# Designing a minibinder for an anti-sigma factor antagonist

The target is an anti-sigma factor antagonist from Xylanibacillus composti.

Target sequence: MKQVKFQVRTEETEQKITIVAEGELDLSTAPKLTEVIGQSVGRTDKLLEMDLGALQYIDSTGLGVMISMLKERDRLNAGVAISNIPPKIKRLFDITGVSRFLGGSRQ

Starting binder: HVETTTKTIKKSPDIEEAAFEELKEEVIKDNIDFEKTKDHIKQQLAYMFKNKLDVGFVEFESKDGDIVTYVLFPTKDGDLELTIVVEKNENQ

Structure prediction before any mutation:
Amino acid sequence: MKQVKFQVRTEETEQKITIVAEGELDLSTAPKLTEVIGQSVGRTDKLLEMDLGALQYIDSTGLGVMISMLKERDRLNAGVAISNIPPKIKRLFDITGVSRFLGGSRQ
Amino acid sequence: HVETTTKTIKKSPDIEEAAFEELKEEVIKDNIDFEKTKDHIKQQLAYMFKNKLDVGFVEFESKDGDIVTYVLFPTKDGDLELTIVVEKNENQ
Repeated sequence: MKQVKFQVRTEETEQKITIVAEGELDLSTAPKLTEVIGQSVGRTDKLLEMDLGALQYIDSTGLGVMISMLKERDRLNAGVAISNIPPKIKRLFDITGVSRFLGGSRQ
Repeated sequence: HVETTTKTIKKSPDIEEAAFEELKEEVIKDNIDFEKTKDHIKQQLAYMFKNKLDVGFVEFESKDGDIVTYVLFPTKDGDLELTIVVEKNENQ
């Protein structure tokens, strides 16, 4: 029997870098995601994608990390997307206004 | 069925404490067990203010089964905007 632990990894293709986050994103795990984002966020030659398909929980700490990533990519005029957002997390993004930082992917 | 209410917490030297007291009042009003939720509320507020986050939130299930989300937005004037979103267990 295994408990789900927070994991983050990156995948890279010619066109994009994908950060895959799974498990629970909160105060204790947010530093790991921040570190991985920091390794990729400056790569303006590619789209940066955050895949949340395996994310089970997020709190204000995790939202802060997401917003920081989105703001930095916007500052750099670089493509960014958040994909596979689970329904409960999408609801939180809509309520908290995070969705307005995703407007680039809408276009 | 979703119900949304917005109110303002005026800036003050003790705005974090004011936010906590306001959330306490609203949580009790929304039939949520404050004693079980108070430590989480304090933790999320402390983190939000220490790190100057653009938004903070807490979400709880009421004793009636409603899902209630409390969202805090700092304004440019130094106030906090509190938005309360209630998803009713039933809506007949």

Every structure and outcome here is a computational prediction, not an experimental measurement.

## 1. Leu53Trp and Asp54Tyr

With Leu53Trp and Asp54Tyr in a binder loop, the design is predicted to bind worse than the start. Originally, Leu53 rests against target Ser60 and Asp54 forms a salt bridge with target Lys71. The variant cannot be placed reliably, but lost charge pairing or crowding by the rings could be responsible. The start remains the current lead.

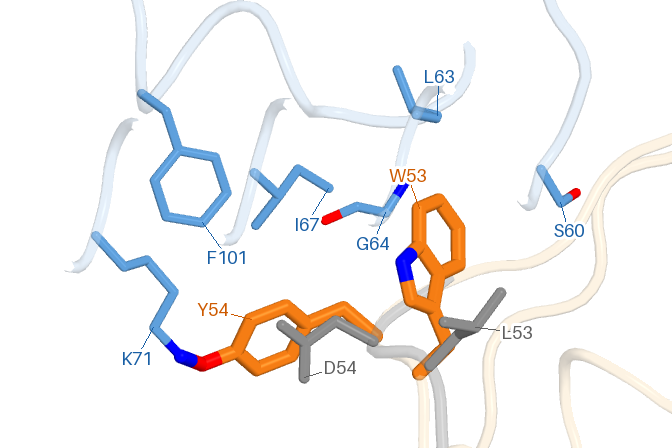
Leu53Trp and Asp54Tyr near target Ser60, Ile67 and Lys71, with old side chains gray, new ones orange and target residues blue. In every panel, a dashed line is a polar contact in that particular model; the text goes by what most predictions agree on, which may be fewer bonds.

## 2. Gly56Ala and Thr83Lys

Gly56Ala in strand 2 and Thr83Lys in strand 4 improve predicted binding, and this design becomes the current lead. Ala56, like the glycine, only grazes target Ser60. Thr83 has no consistent contact, whereas the longer lysine hydrogen-bonds to the backbone of target Ile95. That bond may explain the gain, although alanine could also stiffen its strand.

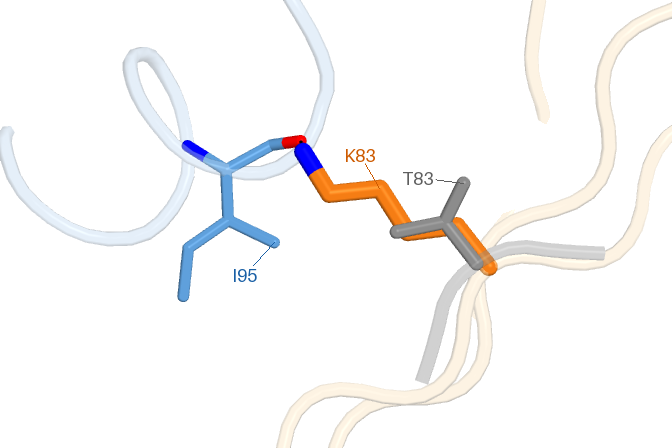
Thr83Lys with target Ile95.

## 3. Ala56Tyr and Val71Tyr

The design carrying Ala56Tyr and Val71Tyr is predicted to bind far worse than the current lead. Ala56 lies at the edge of target Ser60, and Val71, in strand 3, sits against target Thr96. The new arrangement is uncertain, though two large rings may be too much for the space these small side chains occupy.

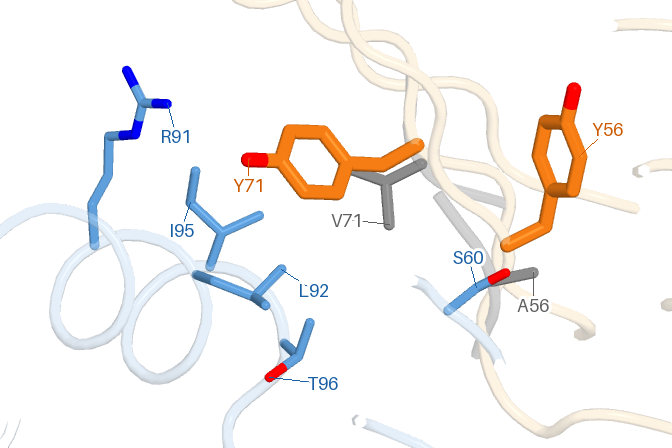
Ala56Tyr and Val71Tyr near target Ser60, Leu92, Ile95 and Thr96.

## 4. Gln43Ile and Val71Tyr

Pairing Val71Tyr with Gln43Ile in helix 2 gives worse predicted binding. Ile43 largely gives up the glutamine's contact with target Leu27. Tyr71 reaches beyond target Thr96 to Leu92 and Ile95, and binder Phe73 also meets Ile95. However, binder Leu53 leaves target Ser60, Phe57 leaves Thr96, and Glu59 loses its salt bridge to Arg91. The added packing seems to come at the expense of existing contacts.

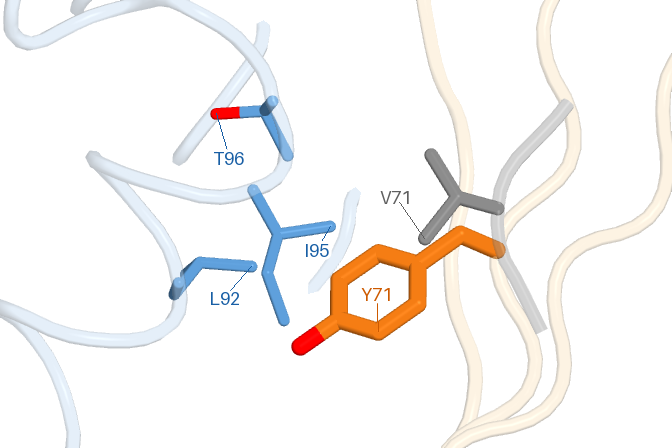
Val71Tyr with target Leu92, Ile95 and Thr96.

## 5. Asp54Ser and Lys83Leu

Predicted binding falls sharply with Asp54Ser and Lys83Leu, and the modelled complex is unreliable. Serine lacks the charge that pairs Asp54 with target Lys71, and leucine's side chain cannot hydrogen-bond to the backbone of target Ile95. Either loss could matter.

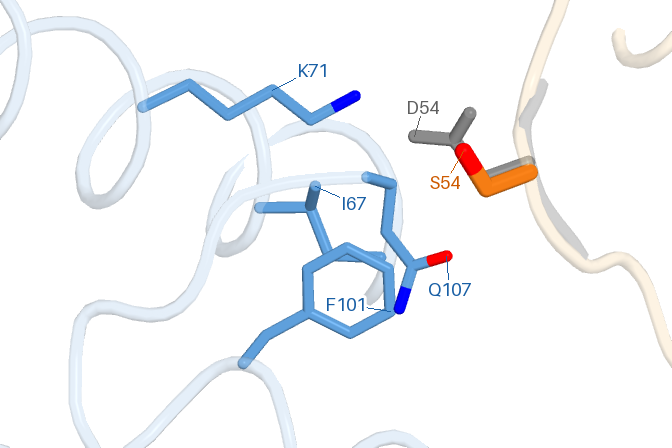
Asp54Ser near target Ile67, Lys71 and Phe101.

## 6. Gln44Met and Val85Leu

Gln44Met in helix 2 and Val85Leu in strand 4 yield a design predicted to bind much worse, with no dependable binding orientation. Gln44 hydrogen-bonds to target Asp59 and to both the side chain and backbone of Ser60. Methionine is similar in size but lacks the amide for this role. Leucine may also fit less well than Val85 against target Ile95.

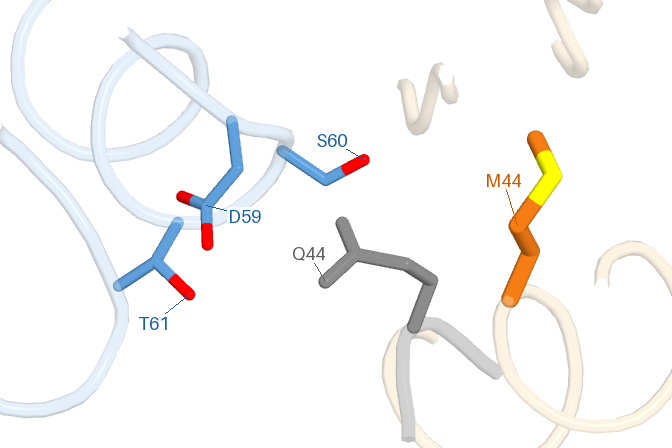
Gln44Met near target Asp59, Ser60 and Thr61.

## 7. Phe57Ser and Glu59Trp

Two strand 2 substitutions, Phe57Ser and Glu59Trp, greatly weaken predicted binding. In the current lead, Phe57 nestles among target Asp59, Ser60, Leu63, Leu92 and Thr96, and its backbone hydrogen-bonds to Ser60. The variant's placement is unresolved, but serine would leave this partly hydrophobic site underfilled. Tryptophan also removes the charge that pairs binder Glu59 with target Arg91.

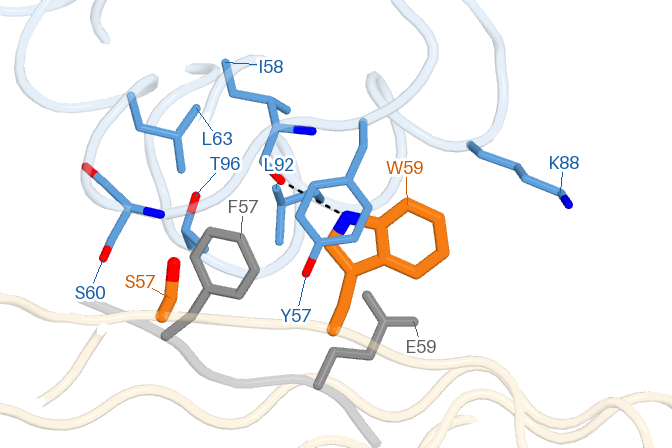
Phe57Ser and Glu59Trp near target Ser60, Leu63, Lys88, Leu92 and Thr96.

## 8. Gln44Trp and Lys83Arg

With Gln44Trp and Lys83Arg, the binder is expected to bind far worse, and its position becomes uncertain. A rigid indole is unlikely to reproduce the glutamine's hydrogen bonds to target Asp59 and Ser60. Arginine keeps the lysine's charge and could still reach the backbone of target Ile95, so position 44 is the likelier cause, though it is not tested alone.

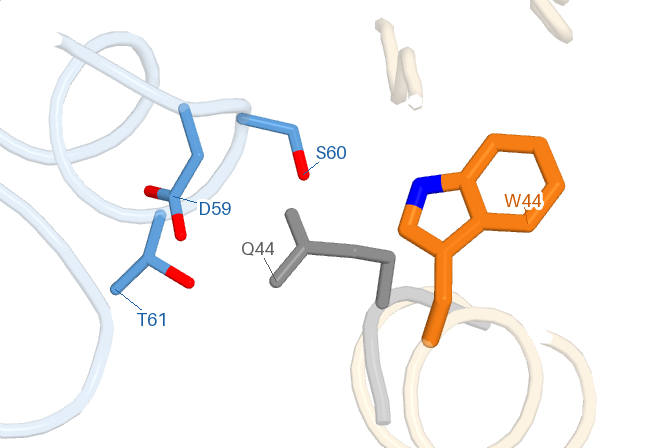
Gln44Trp near target Asp59, Ser60 and Thr61.

## 9. Met48Phe and Leu53Ala

Met48Phe in helix 2 and Leu53Ala in the following loop are predicted to bind better, and both pass into the current lead. Neither residue at 48 makes a lasting target contact. Alanine gives up the leucine's contact with target Ser60, while binder Tyr47 shifts from target Leu27 to Ser60. The helix may settle more favorably, but the contacts do not establish why.

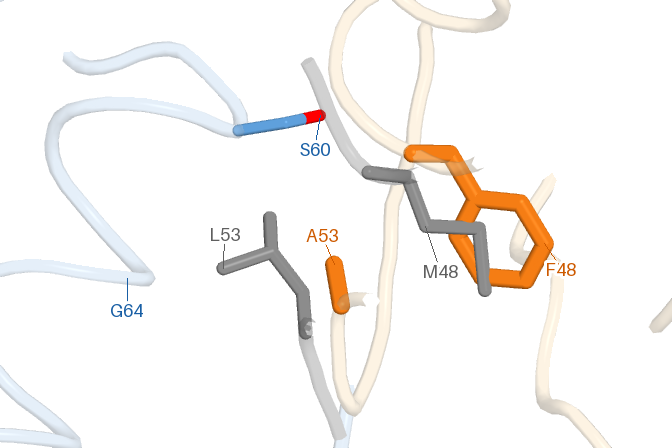
Met48Phe and Leu53Ala near target Ser60 and Gly64.

## 10. Phe57Asp and Glu59Arg

Combining Phe57Asp with Glu59Arg lowers predicted binding steeply and leaves no trustworthy complex. Aspartate would put a negative charge near target Leu63, Leu92 and Asp59, where the ring normally lies. Binder Glu59 now only brushes target Lys88 and Arg91, but an arginine there could be repelled by both.

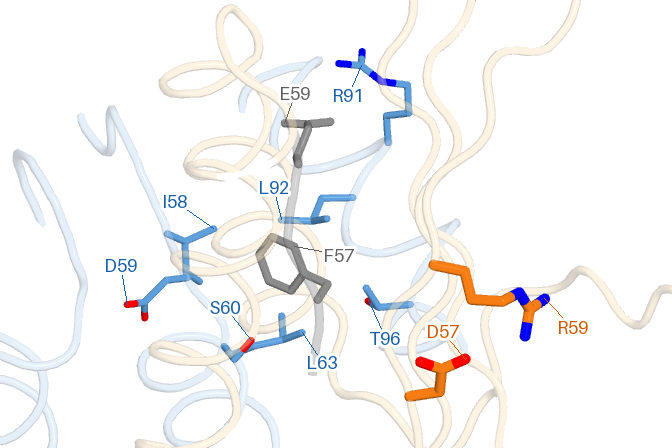
Phe57Asp and Glu59Arg, laid onto the earlier design's pose, near target Asp59, Leu63, Arg91 and Leu92.

## 11. Phe57Thr and Glu87Leu

The design with Phe57Thr and Glu87Leu is also predicted to bind far worse. Its contacts cannot be read with confidence. Threonine is probably too small to cover target Leu63, Leu92 and Thr96 as the ring does, and leucine cannot maintain the salt bridge from Glu87, in strand 4, to target Arg91.

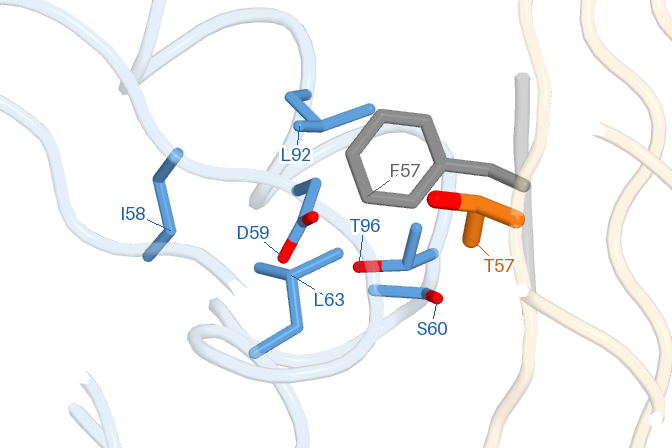
Phe57Thr near target Ser60, Leu63, Leu92 and Thr96.

## 12. Tyr47Ser and Asp54Asn

Tyr47Ser and Asp54Asn cause a large drop in predicted binding, with no reliable placement. Serine removes the helix 2 ring that lies over target Ser60 and Thr61. Asparagine preserves the shape of Asp54 but not its charge attraction to target Lys71. The two effects cannot be separated.

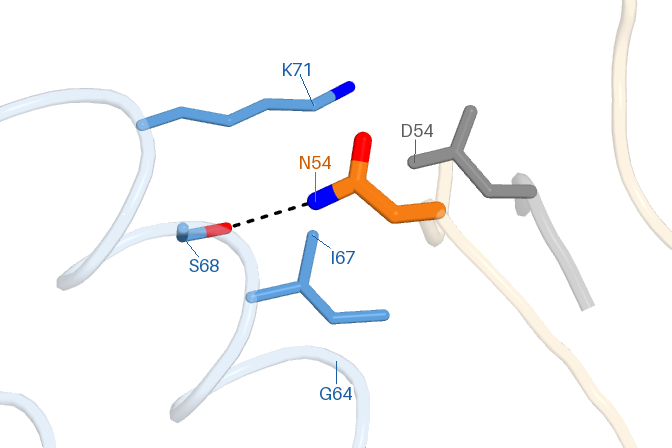
Asp54Asn near target Ile67, Ser68 and Lys71.

## 13. Phe57Tyr and Phe73Val

Phe57Tyr with Phe73Val in strand 3 is predicted to bind much worse. Tyr57 keeps the phenylalanine's contacts and adds a hydrogen bond to the backbone of target Ile58, while binder Asp54 gains contact with target Phe101. Val73, however, loses target Thr96 and merely skims Arg100. That lost packing may be the cause, although burying the tyrosine hydroxyl could also carry a cost.

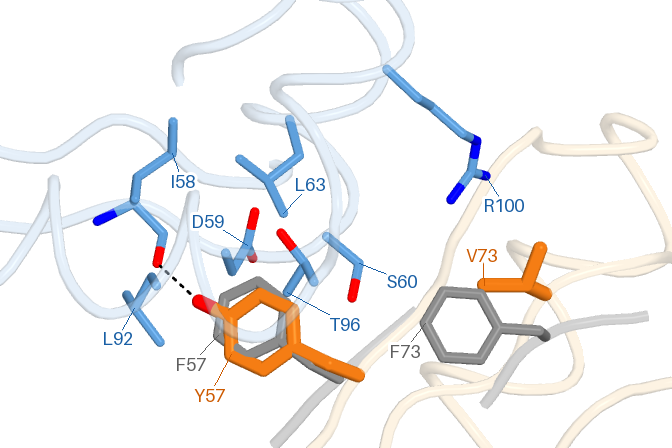
Phe57Tyr and Phe73Val near target Ile58, Leu63, Thr96 and Arg100.

## 14. His1Ser and Asp79Ser

His1Ser at the amino terminus and Asp79Ser in strand 4 give better predicted binding, making this design the current lead. Neither position consistently touches the target before or after substitution, so the contacts do not explain the gain.

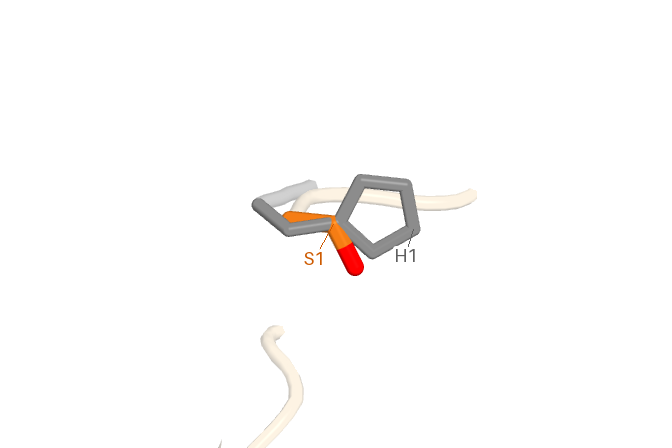
His1Ser, with no target residue close enough to be drawn.

## 15. His40Tyr and Phe57Val

Predicted binding is far worse with His40Tyr in helix 2 and Phe57Val. Position 40 trades a glancing contact with target Tyr57 for one with Asp59. Val57 still touches target Ser60, Leu63 and Thr96, but loses Asp59, Leu92 and the backbone hydrogen bond to Ser60. Binder Gln44 loses its bond to the Ser60 backbone, and Tyr47 also leaves that residue. Hydrophobic character alone seems insufficient at 57.

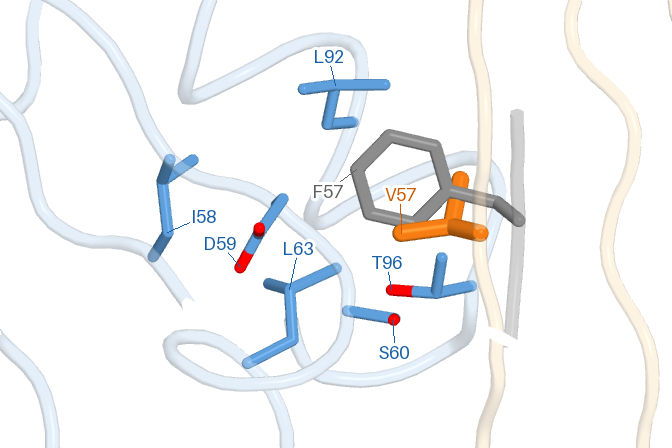
Phe57Val near target Ser60, Leu63, Leu92 and Thr96.

## 16. Phe48Leu and Leu72Phe

The design bearing Phe48Leu and, in strand 3, Leu72Phe is predicted to bind worse. Neither position engages the target in either design. Even so, binder Gln43 loses target Leu27 and Gln44 loses target Asp59, while Asp54 picks up target Ile67. Altered packing within the binder may displace helix 2.

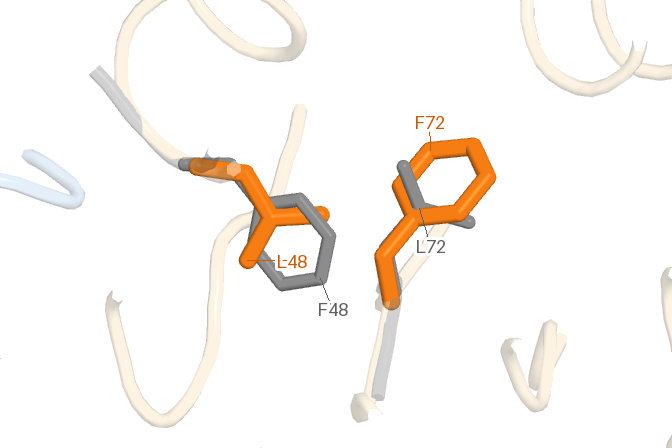
Phe48Leu and Leu72Phe, with no target residue near enough to be drawn.

## 17. Gln44Arg and Phe73Gly

Gln44Arg and Phe73Gly markedly reduce predicted binding. Arg44 forms a salt bridge with target Asp59 but lacks the glutamine's hydrogen bonds to Ser60. Gly73 has no side chain to lay against target Thr96, and binder Gln43 loses target Leu27. The new charge pair apparently cannot offset these losses.

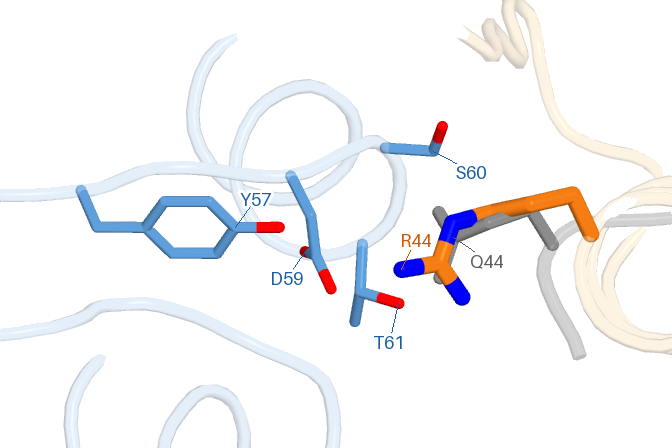
Gln44Arg near target Asp59, Ser60 and Thr61.

## The final design

Design 14 is the best overall. It carries His1Ser, Met48Phe, Leu53Ala, Gly56Ala, Asp79Ser and Thr83Lys, has a confidently modelled interface, and is predicted to bind far better than the start.

Final binder: SVETTTKTIKKSPDIEEAAFEELKEEVIKDNIDFEKTKDHIKQQLAYFFKNKADVAFVEFESKDGDIVTYVLFPTKDGSLELKIVVEKNENQ

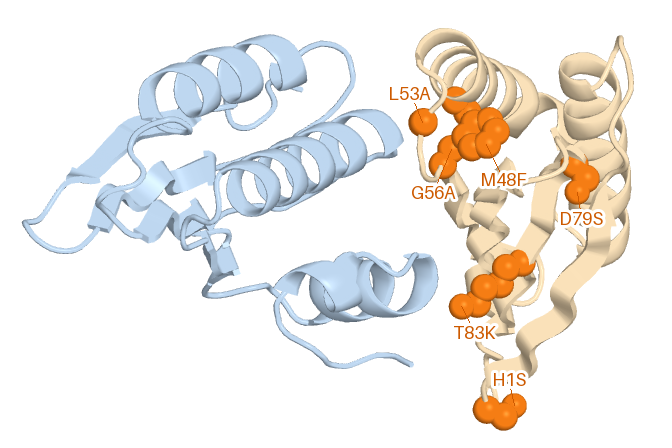
The final complex, with the target pale blue, the binder pale orange and side chains that differ from the start as orange spheres.

## What this target wants from a binder

The predictions favor phenylalanine at binder position 57, against target Leu63, Leu92 and Thr96, and glutamine at 44, hydrogen-bonding to target Asp59 and Ser60. Beside them, binder Tyr47 covers target Ser60 and Thr61, and Gln43 meets Leu27.

Along target Ile95 and Thr96, the favored binder surface combines the compact Thr69, Val71 and Val85 with the Phe73 ring, while Lys83 reaches the Ile95 backbone. Acidic side chains at binder positions 54 and 87 complement target Lys71 and Arg91, respectively.

The predictions argue against shrinking the rings at 47, 57 or 73, replacing Gln44, neutralizing those acids, or adding bulky aromatics at 53, 54, 56 or 71. Because every substitution is tested with a partner, these preferences are inferences, best supported at 57, 44 and 54, where several different replacements all accompany worse predicted binding.